# Reading a Binder Interface: Single Edits Against Signal Peptidase I

Signal peptidase I is the enzyme that removes signal peptides from secreted proteins. The target here is a sequence given under that name, possibly one domain of it, and the binder is a 72-residue minibinder. Every structure and every outcome below is a computer prediction; none has been tested in the laboratory.

Target sequence: MDDSVYVGNAGKDAALDRGWLLGHFKAEGDPRRSEAVEIKWGVHPRGDTRAQWVRGEERTALQVLISGRFRVDFPGRSVVLERQGDYVVWGRGVDHSWVAEEESVVLTVRWPSVAGYAVPDLAADTTRGATGDSGSATDSAAGGDAR

Starting binder sequence: PIPLAARFKSQSALEAFMVELAEEFRASGGKGSPETREHLRELKEFVEHDPELQIILIQALEGLPDALEILR

Predicted structure:
Amino acid sequence: MDDSVYVGNAGKDAALDRGWLLGHFKAEGDPRRSEAVEIKWGVHPRGDTRAQWVRGEERTALQVLISGRFRVDFPGRSVVLERQGDYVVWGRGVDHSWVAEEESVVLTVRWPSVAGYAVPDLAADTTRGATGDSGSATDSAAGGDAR
Amino acid sequence: PIPLAARFKSQSALEAFMVELAEEFRASGGKGSPETREHLRELKEFVEHDPELQIILIQALEGLPDALEILR
């Protein structure tokens, strides 16, 4: 195979790079390098879970069950992925967590794929403008509606 | 080779280590021992390509400005 085509196995390749198959962090010239999207092959023993909910994530995410039973939690609801190909998509800013209820393999896609830490300034804003008492007025978010 | 990946057998083990580091910082008045600070630098590099793990790490270090400065 030349440099323009990569053929691999997700389980094997993911073990070499902390689950990552594709993203901005692949080497220059690697066809798996992309700033448009990042892809992770997650292998989870039974009971695997996040220590805490992810808050403030600005990327859109997709999770597809390859095998097992995987629960994704959102404020006020949960979704269980329990058949091969079950999937969930959530948009920017949706707080979430998950639990592998059985040994599971999950393909995760997030976009965009960009480097760097977003270390917050001293717990500045926790909420943008929405008070909740004026209904669905289009100006409920203070200037952040472009995303 | 993946020496840090071999140390953590699951994502929950890795994230538990983040919580332990945060507790070590708190126990030392927020400064962290030289070893604790070095573990955080290694962890920063280990999760460099995973934005959700970066978020989880920042969240675990909430209220610890000296630790957060190491991530900058």

## The starting design and how it sits

The starting design is a small helical protein. Its predicted interface draws on the first three helices and the loops beside them, and it covers target strands and loops rich in arginine and tryptophan.

Near the start of helix 1, the binder's Ser12 hydrogen-bonds to the target's Asp48, and its Glu15 forms a salt bridge with the target's Arg50. Around the start of helix 3, the binder's Asp50 pairs with the target's Lys40 and Arg110, while its Glu52 pairs with Arg50 and Arg110. Further along, Ile56 lies against the target's Arg50, Gln52 and Val54, Ile58 touches Val119, and Gln59 hydrogen-bonds around Gln52, Trp53 and Arg55. Just past the helix, Glu62 forms a salt bridge with Arg55.

Each mutant below carries one edit and is compared with the parent sequence, meaning the best design so far.

## R72M

R72M replaces the arginine at the binder's last position with methionine, and its predicted effect is neutral. The parent sequence stays as it is. Arg72 rests against the target's Val119; Met72 makes only slight contact with Ala123. Elsewhere, the binder's Asp50 exchanges its salt bridge with the target's Lys40 for one with Arg18, and the binder's Lys44 loses its contacts with Tyr117. Since Arg72 has no charged partner on the target, losing its charge probably costs little.

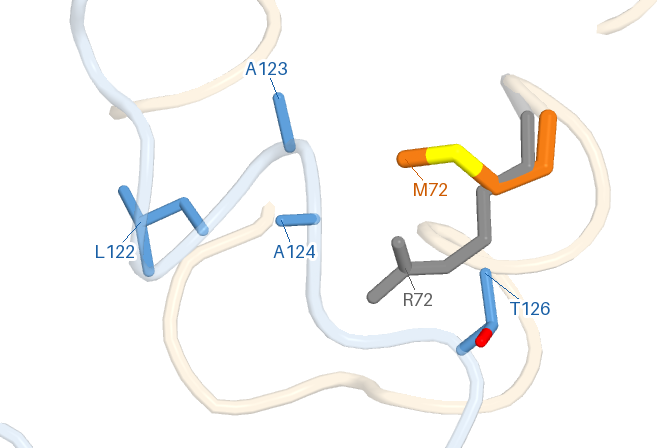
Close-up of R72M, with the old binder laid onto the new pose: old side chain gray, new one orange, and target residues Leu122, Ala123, Ala124 and Thr126 blue. These views use one predicted model apiece and draw its polar contacts as dashes; the description keeps to bonds found in a majority of the models.

## E62K

E62K puts lysine in place of glutamate in the loop after helix 3, and it is predicted to destabilize the complex by a large margin. The parent sequence is kept. Glu62 forms a salt bridge with the target's Arg55. With lysine there, the prediction yields no placement of the binder that can be trusted, so the new contacts cannot be read. The likely reason is charge: an attractive pair becomes two positive groups that repel.

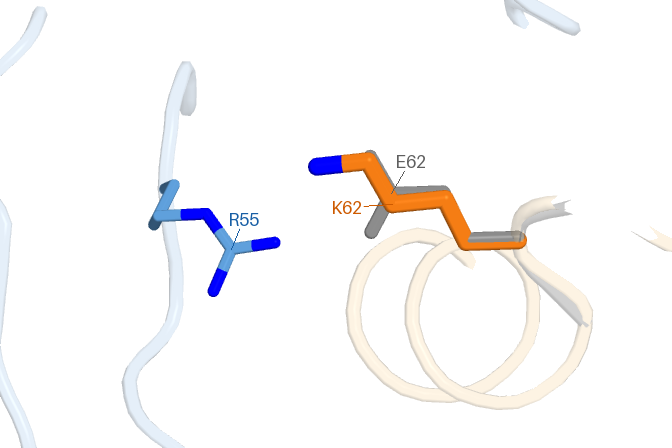
Close-up of E62K, with the mutant laid onto the earlier design's pose and the target's Arg55 shown.

## E52R

E52R swaps glutamate for arginine in helix 3, and the change is computed to be strongly unfavorable. The parent sequence is unchanged. Glu52 sits in a largely positive pocket, with salt bridges to the target's Arg50 and Arg110 and a hydrogen bond to His96, though the target's Glu57 is also close. The mutant gives no reliable pose. Arginine probably fails here because it sets a positive charge against two target arginines, and nearby Glu57 does not appear to make up for that.

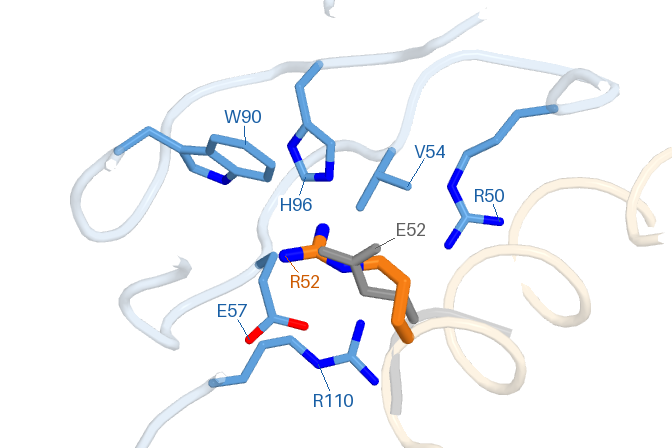
Close-up of E52R, with the mutant laid onto the earlier design's pose and target residues Arg50, Val54, Glu57, Trp90, His96 and Arg110 shown.

## Q59E

Q59E exchanges glutamine for glutamate late in helix 3, and its predicted effect is negative and large. The parent sequence carries on without it. Gln59 hydrogen-bonds to the side chain of the target's Gln52 and to the backbone of Trp53 and Arg55, and it lies against Arg55. The glutamate mutant has no dependable pose. The two side chains are nearly the same size, so the added charge is the likely problem, even with an arginine close by.

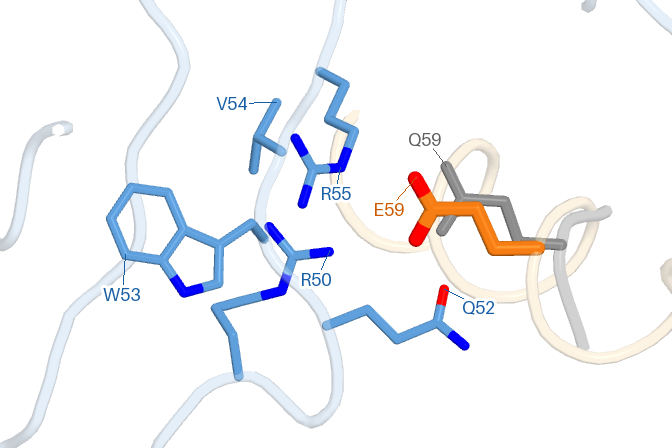
Close-up of Q59E, with target residues Arg50, Gln52, Trp53, Val54 and Arg55 shown.

## I58A

I58A trims isoleucine to alanine in helix 3, and it is predicted to stabilize the complex. This mutant becomes the new parent sequence. Ile58 lies against the target's Val119, whereas Ala58 meets Pro120 and the whole pose shifts. In the new pose the binder's Val19 touches the target's Gln52, and Asp50 pairs with Arg18 and hydrogen-bonds to Trp20, giving up its salt bridge with Lys40. Lys44 loses its contacts with Tyr117. A smaller side chain may let the binder settle into this arrangement, though the contacts alone do not prove it.

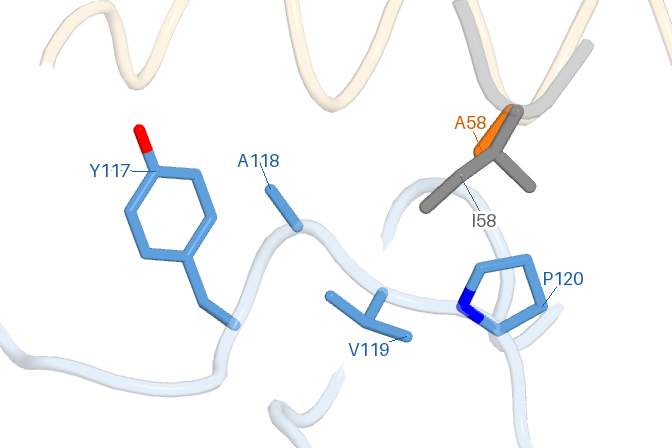
Close-up of I58A, with target residues Tyr117, Ala118, Val119 and Pro120 shown.

## Q54Y

Q54Y places tyrosine where helix 3 has glutamine, and the edit is computed to be unfavorable. The parent sequence, now carrying Ala58, remains. Gln54 makes only light contact with the target's Tyr117. Tyr54 reaches further, lying against Ala118 and Val119, but the pose shifts. More local contact does not bring a better prediction; the bulk of the tyrosine may disturb how the helix sits.

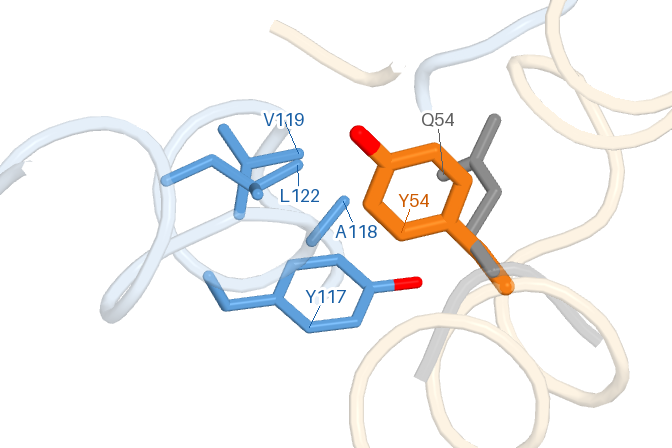
Close-up of Q54Y, with target residues Tyr117, Ala118, Val119 and Leu122 shown.

## Q59R

Q59R returns to position 59, this time with arginine, and is predicted to destabilize the complex severely. The parent sequence holds. In this parent, Gln59 hydrogen-bonds to the backbone of the target's Arg55 and lies against that residue. With arginine, no credible pose emerges. Repulsion from Arg55 could contribute, but Q59E also fails with the opposite charge. The simplest reading that covers both is that this site favors a neutral, polar side chain.

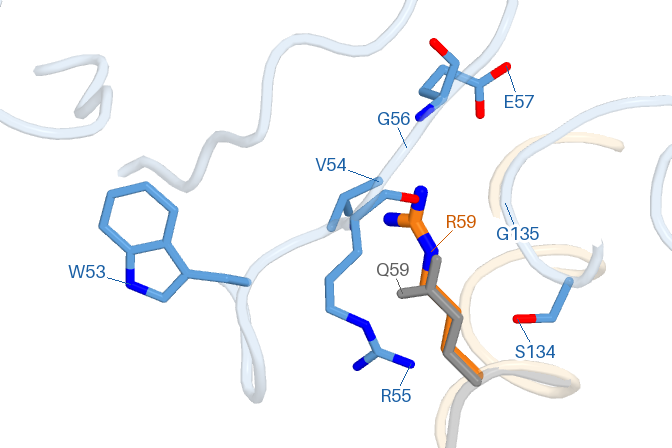
Close-up of Q59R, with the mutant laid onto the earlier design's pose and target residues Trp53, Val54, Arg55, Gly56, Glu57, Ser134 and Gly135 shown.

## D50E

D50E lengthens aspartate to glutamate in the loop before helix 3, and its predicted effect is strongly negative. The parent sequence is retained. Asp50 forms a salt bridge with the target's Arg18 and both touches and hydrogen-bonds to Trp20. Glu50 keeps all of this and adds a salt bridge with Lys40. Meanwhile the binder's Glu52 loses its own salt bridge with Lys40 and its packing against Trp20, and pairs with Arg110 instead. The longer acid may be displacing its neighbor, but these contacts do not fully account for so large a loss.

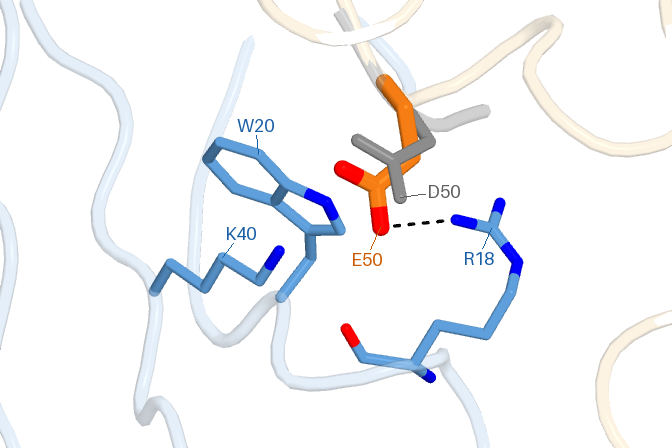
Close-up of D50E, with target residues Arg18, Trp20 and Lys40 shown.

## E52D

E52D shortens the acid at position 52, and the result is computed to be unfavorable. The parent sequence does not change. Glu52 has salt bridges with the target's Lys40 and Arg50 and packs against Trp20 and Arg50. Asp52 keeps both salt bridges and gains one with Arg110, but the packing is gone. The binder's Ile56 also loses its contact with Val54. Charge is preserved, so the shorter side chain's weaker packing is a plausible cause.

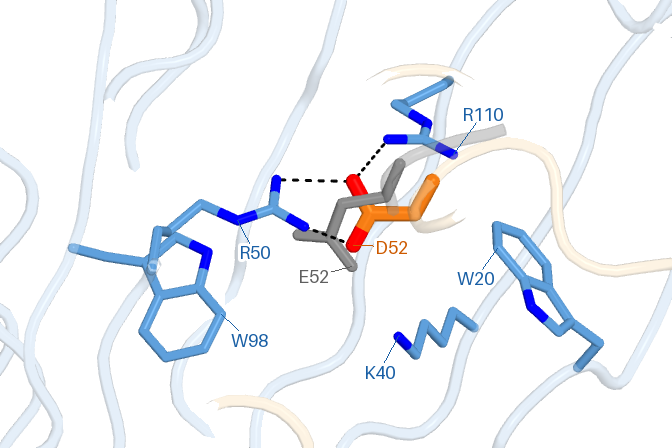
Close-up of E52D, with target residues Trp20, Lys40, Arg50, Trp98 and Arg110 shown.

## L71I

L71I trades leucine for isoleucine in helix 4, next to the end of the chain, and it is predicted to make no real difference. The parent sequence stands. Neither side chain holds a steady contact with the target. The two are also equal in size and similarly greasy, so a neutral result is unsurprising.

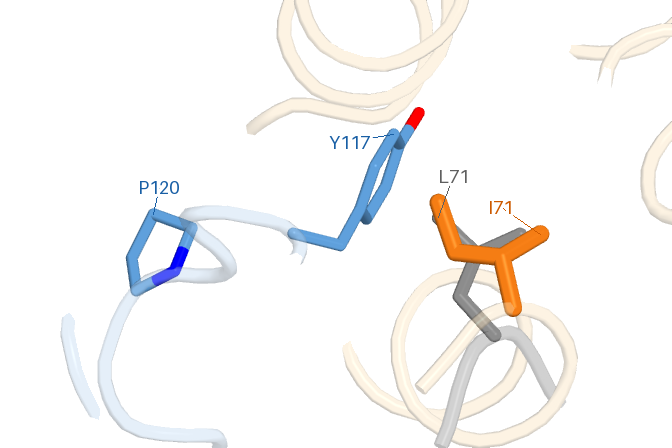
Close-up of L71I, with target residues Tyr117 and Pro120 shown.

## D50N

D50N removes the negative charge at position 50 while nearly preserving the side chain's size, and it is predicted to destabilize the complex greatly. The parent sequence stays in place. Asp50 has its salt bridge with the target's Arg18 and its contacts with Trp20; Asn50 leaves no pose worth trusting. A neutral side chain cannot form that salt bridge, which is the likely reason for the loss.

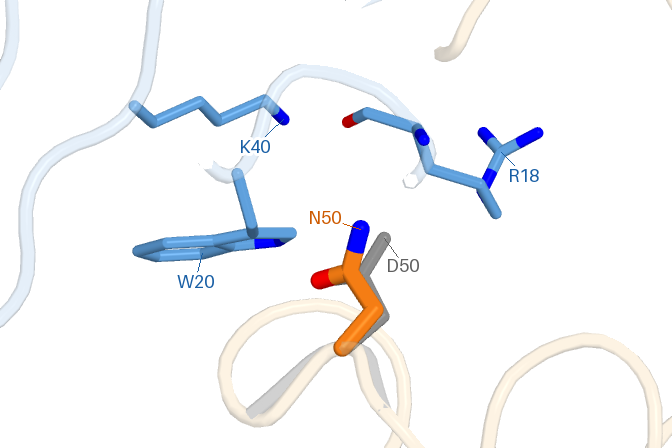
Close-up of D50N, with the mutant laid onto the earlier design's pose and target residues Arg18, Trp20 and Lys40 shown.

## V19A

V19A cuts valine back to alanine in helix 1, and the predicted effect is negative. The parent sequence keeps its valine. Val19 lies against the target's Gln52, while Ala19 has no lasting contact. The binder's Gln59 gains a hydrogen bond to that same Gln52, but this does not rescue the prediction. Alanine is probably too small to fill the space.

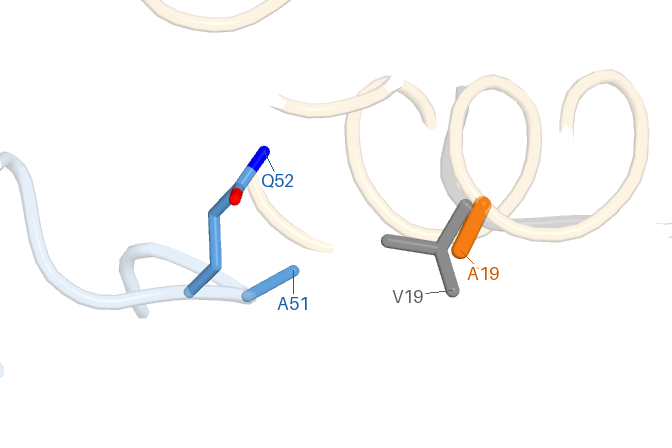
Close-up of V19A, with target residues Ala51 and Gln52 shown.

## E15Q

E15Q neutralizes the glutamate at position 15 in helix 1, and the edit is computed to be highly unfavorable. The parent sequence is carried forward. Glu15 forms a salt bridge with the target's Arg50, hydrogen-bonds to the backbone of Ala51 and packs against both. Gln15 is almost the same size, yet the prediction no longer finds a firm pose. Losing the charge opposite Arg50 is the natural explanation.

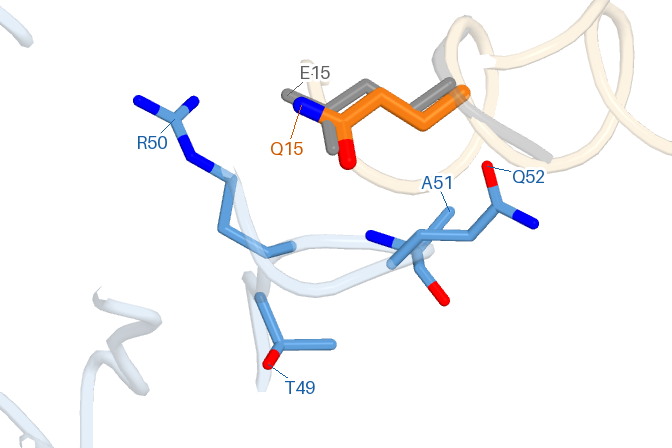
Close-up of E15Q, with the mutant laid onto the earlier design's pose and target residues Thr49, Arg50, Ala51 and Gln52 shown.

## Q54K

Q54K tests lysine at position 54, and it is predicted to destabilize the complex. The parent sequence keeps glutamine. Gln54 only grazes the target's Tyr117, whereas Lys54 packs against it and hydrogen-bonds to its backbone. The binder's Glu52 also gains packing on Arg110. The pose shifts, as it does with Q54Y. Both replacements are larger than glutamine, so limited room may be the shared problem, but the contacts gained do not explain the result.

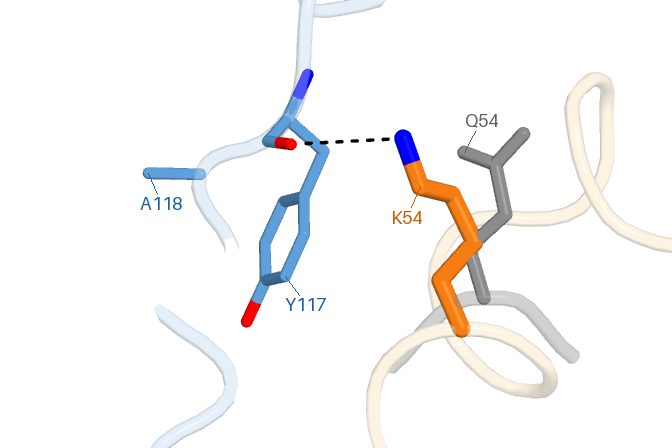
Close-up of Q54K, with target residues Tyr117 and Ala118 shown.

## I56A

I56A reduces isoleucine to alanine in the middle of helix 3, and its predicted effect is positive. The mutant becomes the parent sequence. Ile56 packs against the target's Arg50 and Val54; Ala56 only lightly meets Arg50 and Gln52. The edit therefore helps while giving up contact. Relief of crowding is one possible reason, but the contacts do not show it.

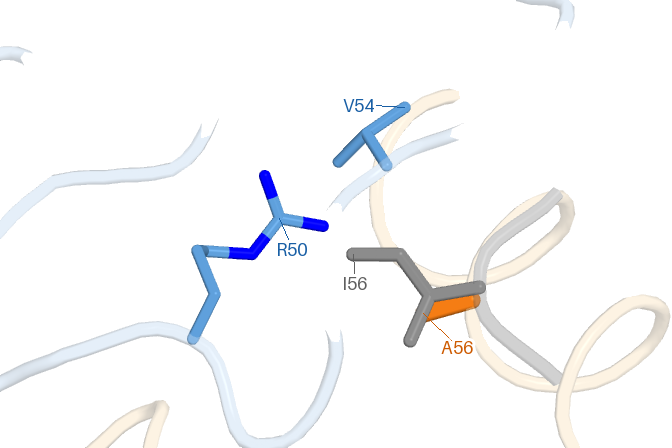
Close-up of I56A, with target residues Arg50 and Val54 shown.

## E15D

E15D keeps the negative charge at position 15 on a shorter side chain, and it is computed to be strongly unfavorable. The parent sequence remains. Asp15 reproduces every contact of Glu15: the salt bridge with the target's Arg50, the hydrogen bond to the backbone of Ala51, and the packing on both. Around it, the binder's Gln11 loses a hydrogen bond to Lys40 and Glu52 loses its packing on Arg50, while Gln11, Ser12 and Leu53 gain other contacts. The shorter reach may strain the fit, but the contacts leave most of the loss unexplained.

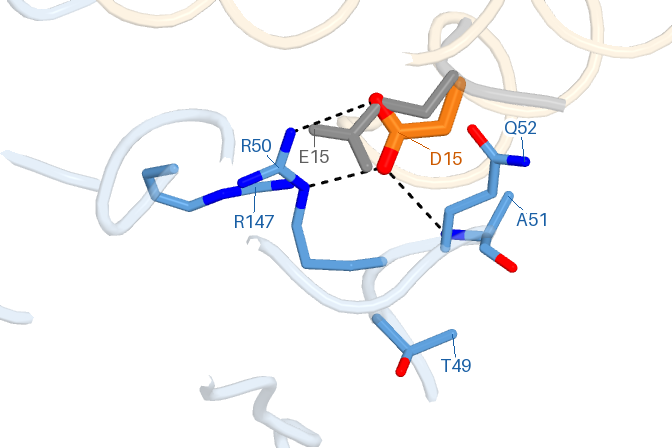
Close-up of E15D, with target residues Thr49, Arg50, Ala51, Gln52 and Arg147 shown.

## The final design

The best design carries two edits, I58A and I56A, each of which is predicted to help when added. Together they are computed to be far better than the starting design, with a confidently predicted interface.

Final binder sequence: PIPLAARFKSQSALEAFMVELAEEFRASGGKGSPETREHLRELKEFVEHDPELQIALAQALEGLPDALEILR

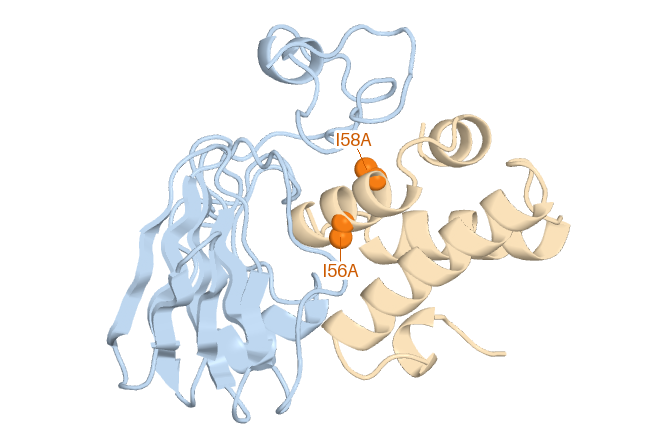
The whole final complex, with the target pale blue, the binder pale orange, and the side chains that differ from the start shown as orange spheres.

## What this target wants from a binder

The predictions favor acids placed precisely against the target's positive residues. Position 15 needs glutamate facing Arg50: both the neutral glutamine and the shorter aspartate are predicted to be much worse. Position 50 needs aspartate near Arg18 and Trp20, since neither glutamate nor asparagine substitutes for it. Position 52 prefers glutamate, with aspartate a milder loss than arginine. At position 62, glutamate suits Arg55 and lysine does not, though nothing else is tried there. Charge matters, but so does side-chain length.

Between these acids, position 59 favors neutral glutamine beside the backbone of Trp53 and Arg55; either charge is predicted to be costly. Position 19 favors valine over alanine against Gln52. Position 54 does better with glutamine than with tyrosine or lysine, even though both touch the target more.

Positions 56 and 58 favor alanine over isoleucine, so a larger greasy side chain is not always an advantage. The chain's end, at positions 71 and 72, tolerates the single change tried at each. What to avoid, then, is positive charge facing the target's arginines, altered acids at positions 15 and 50, and added bulk on helix 3 chosen only because it makes more contacts.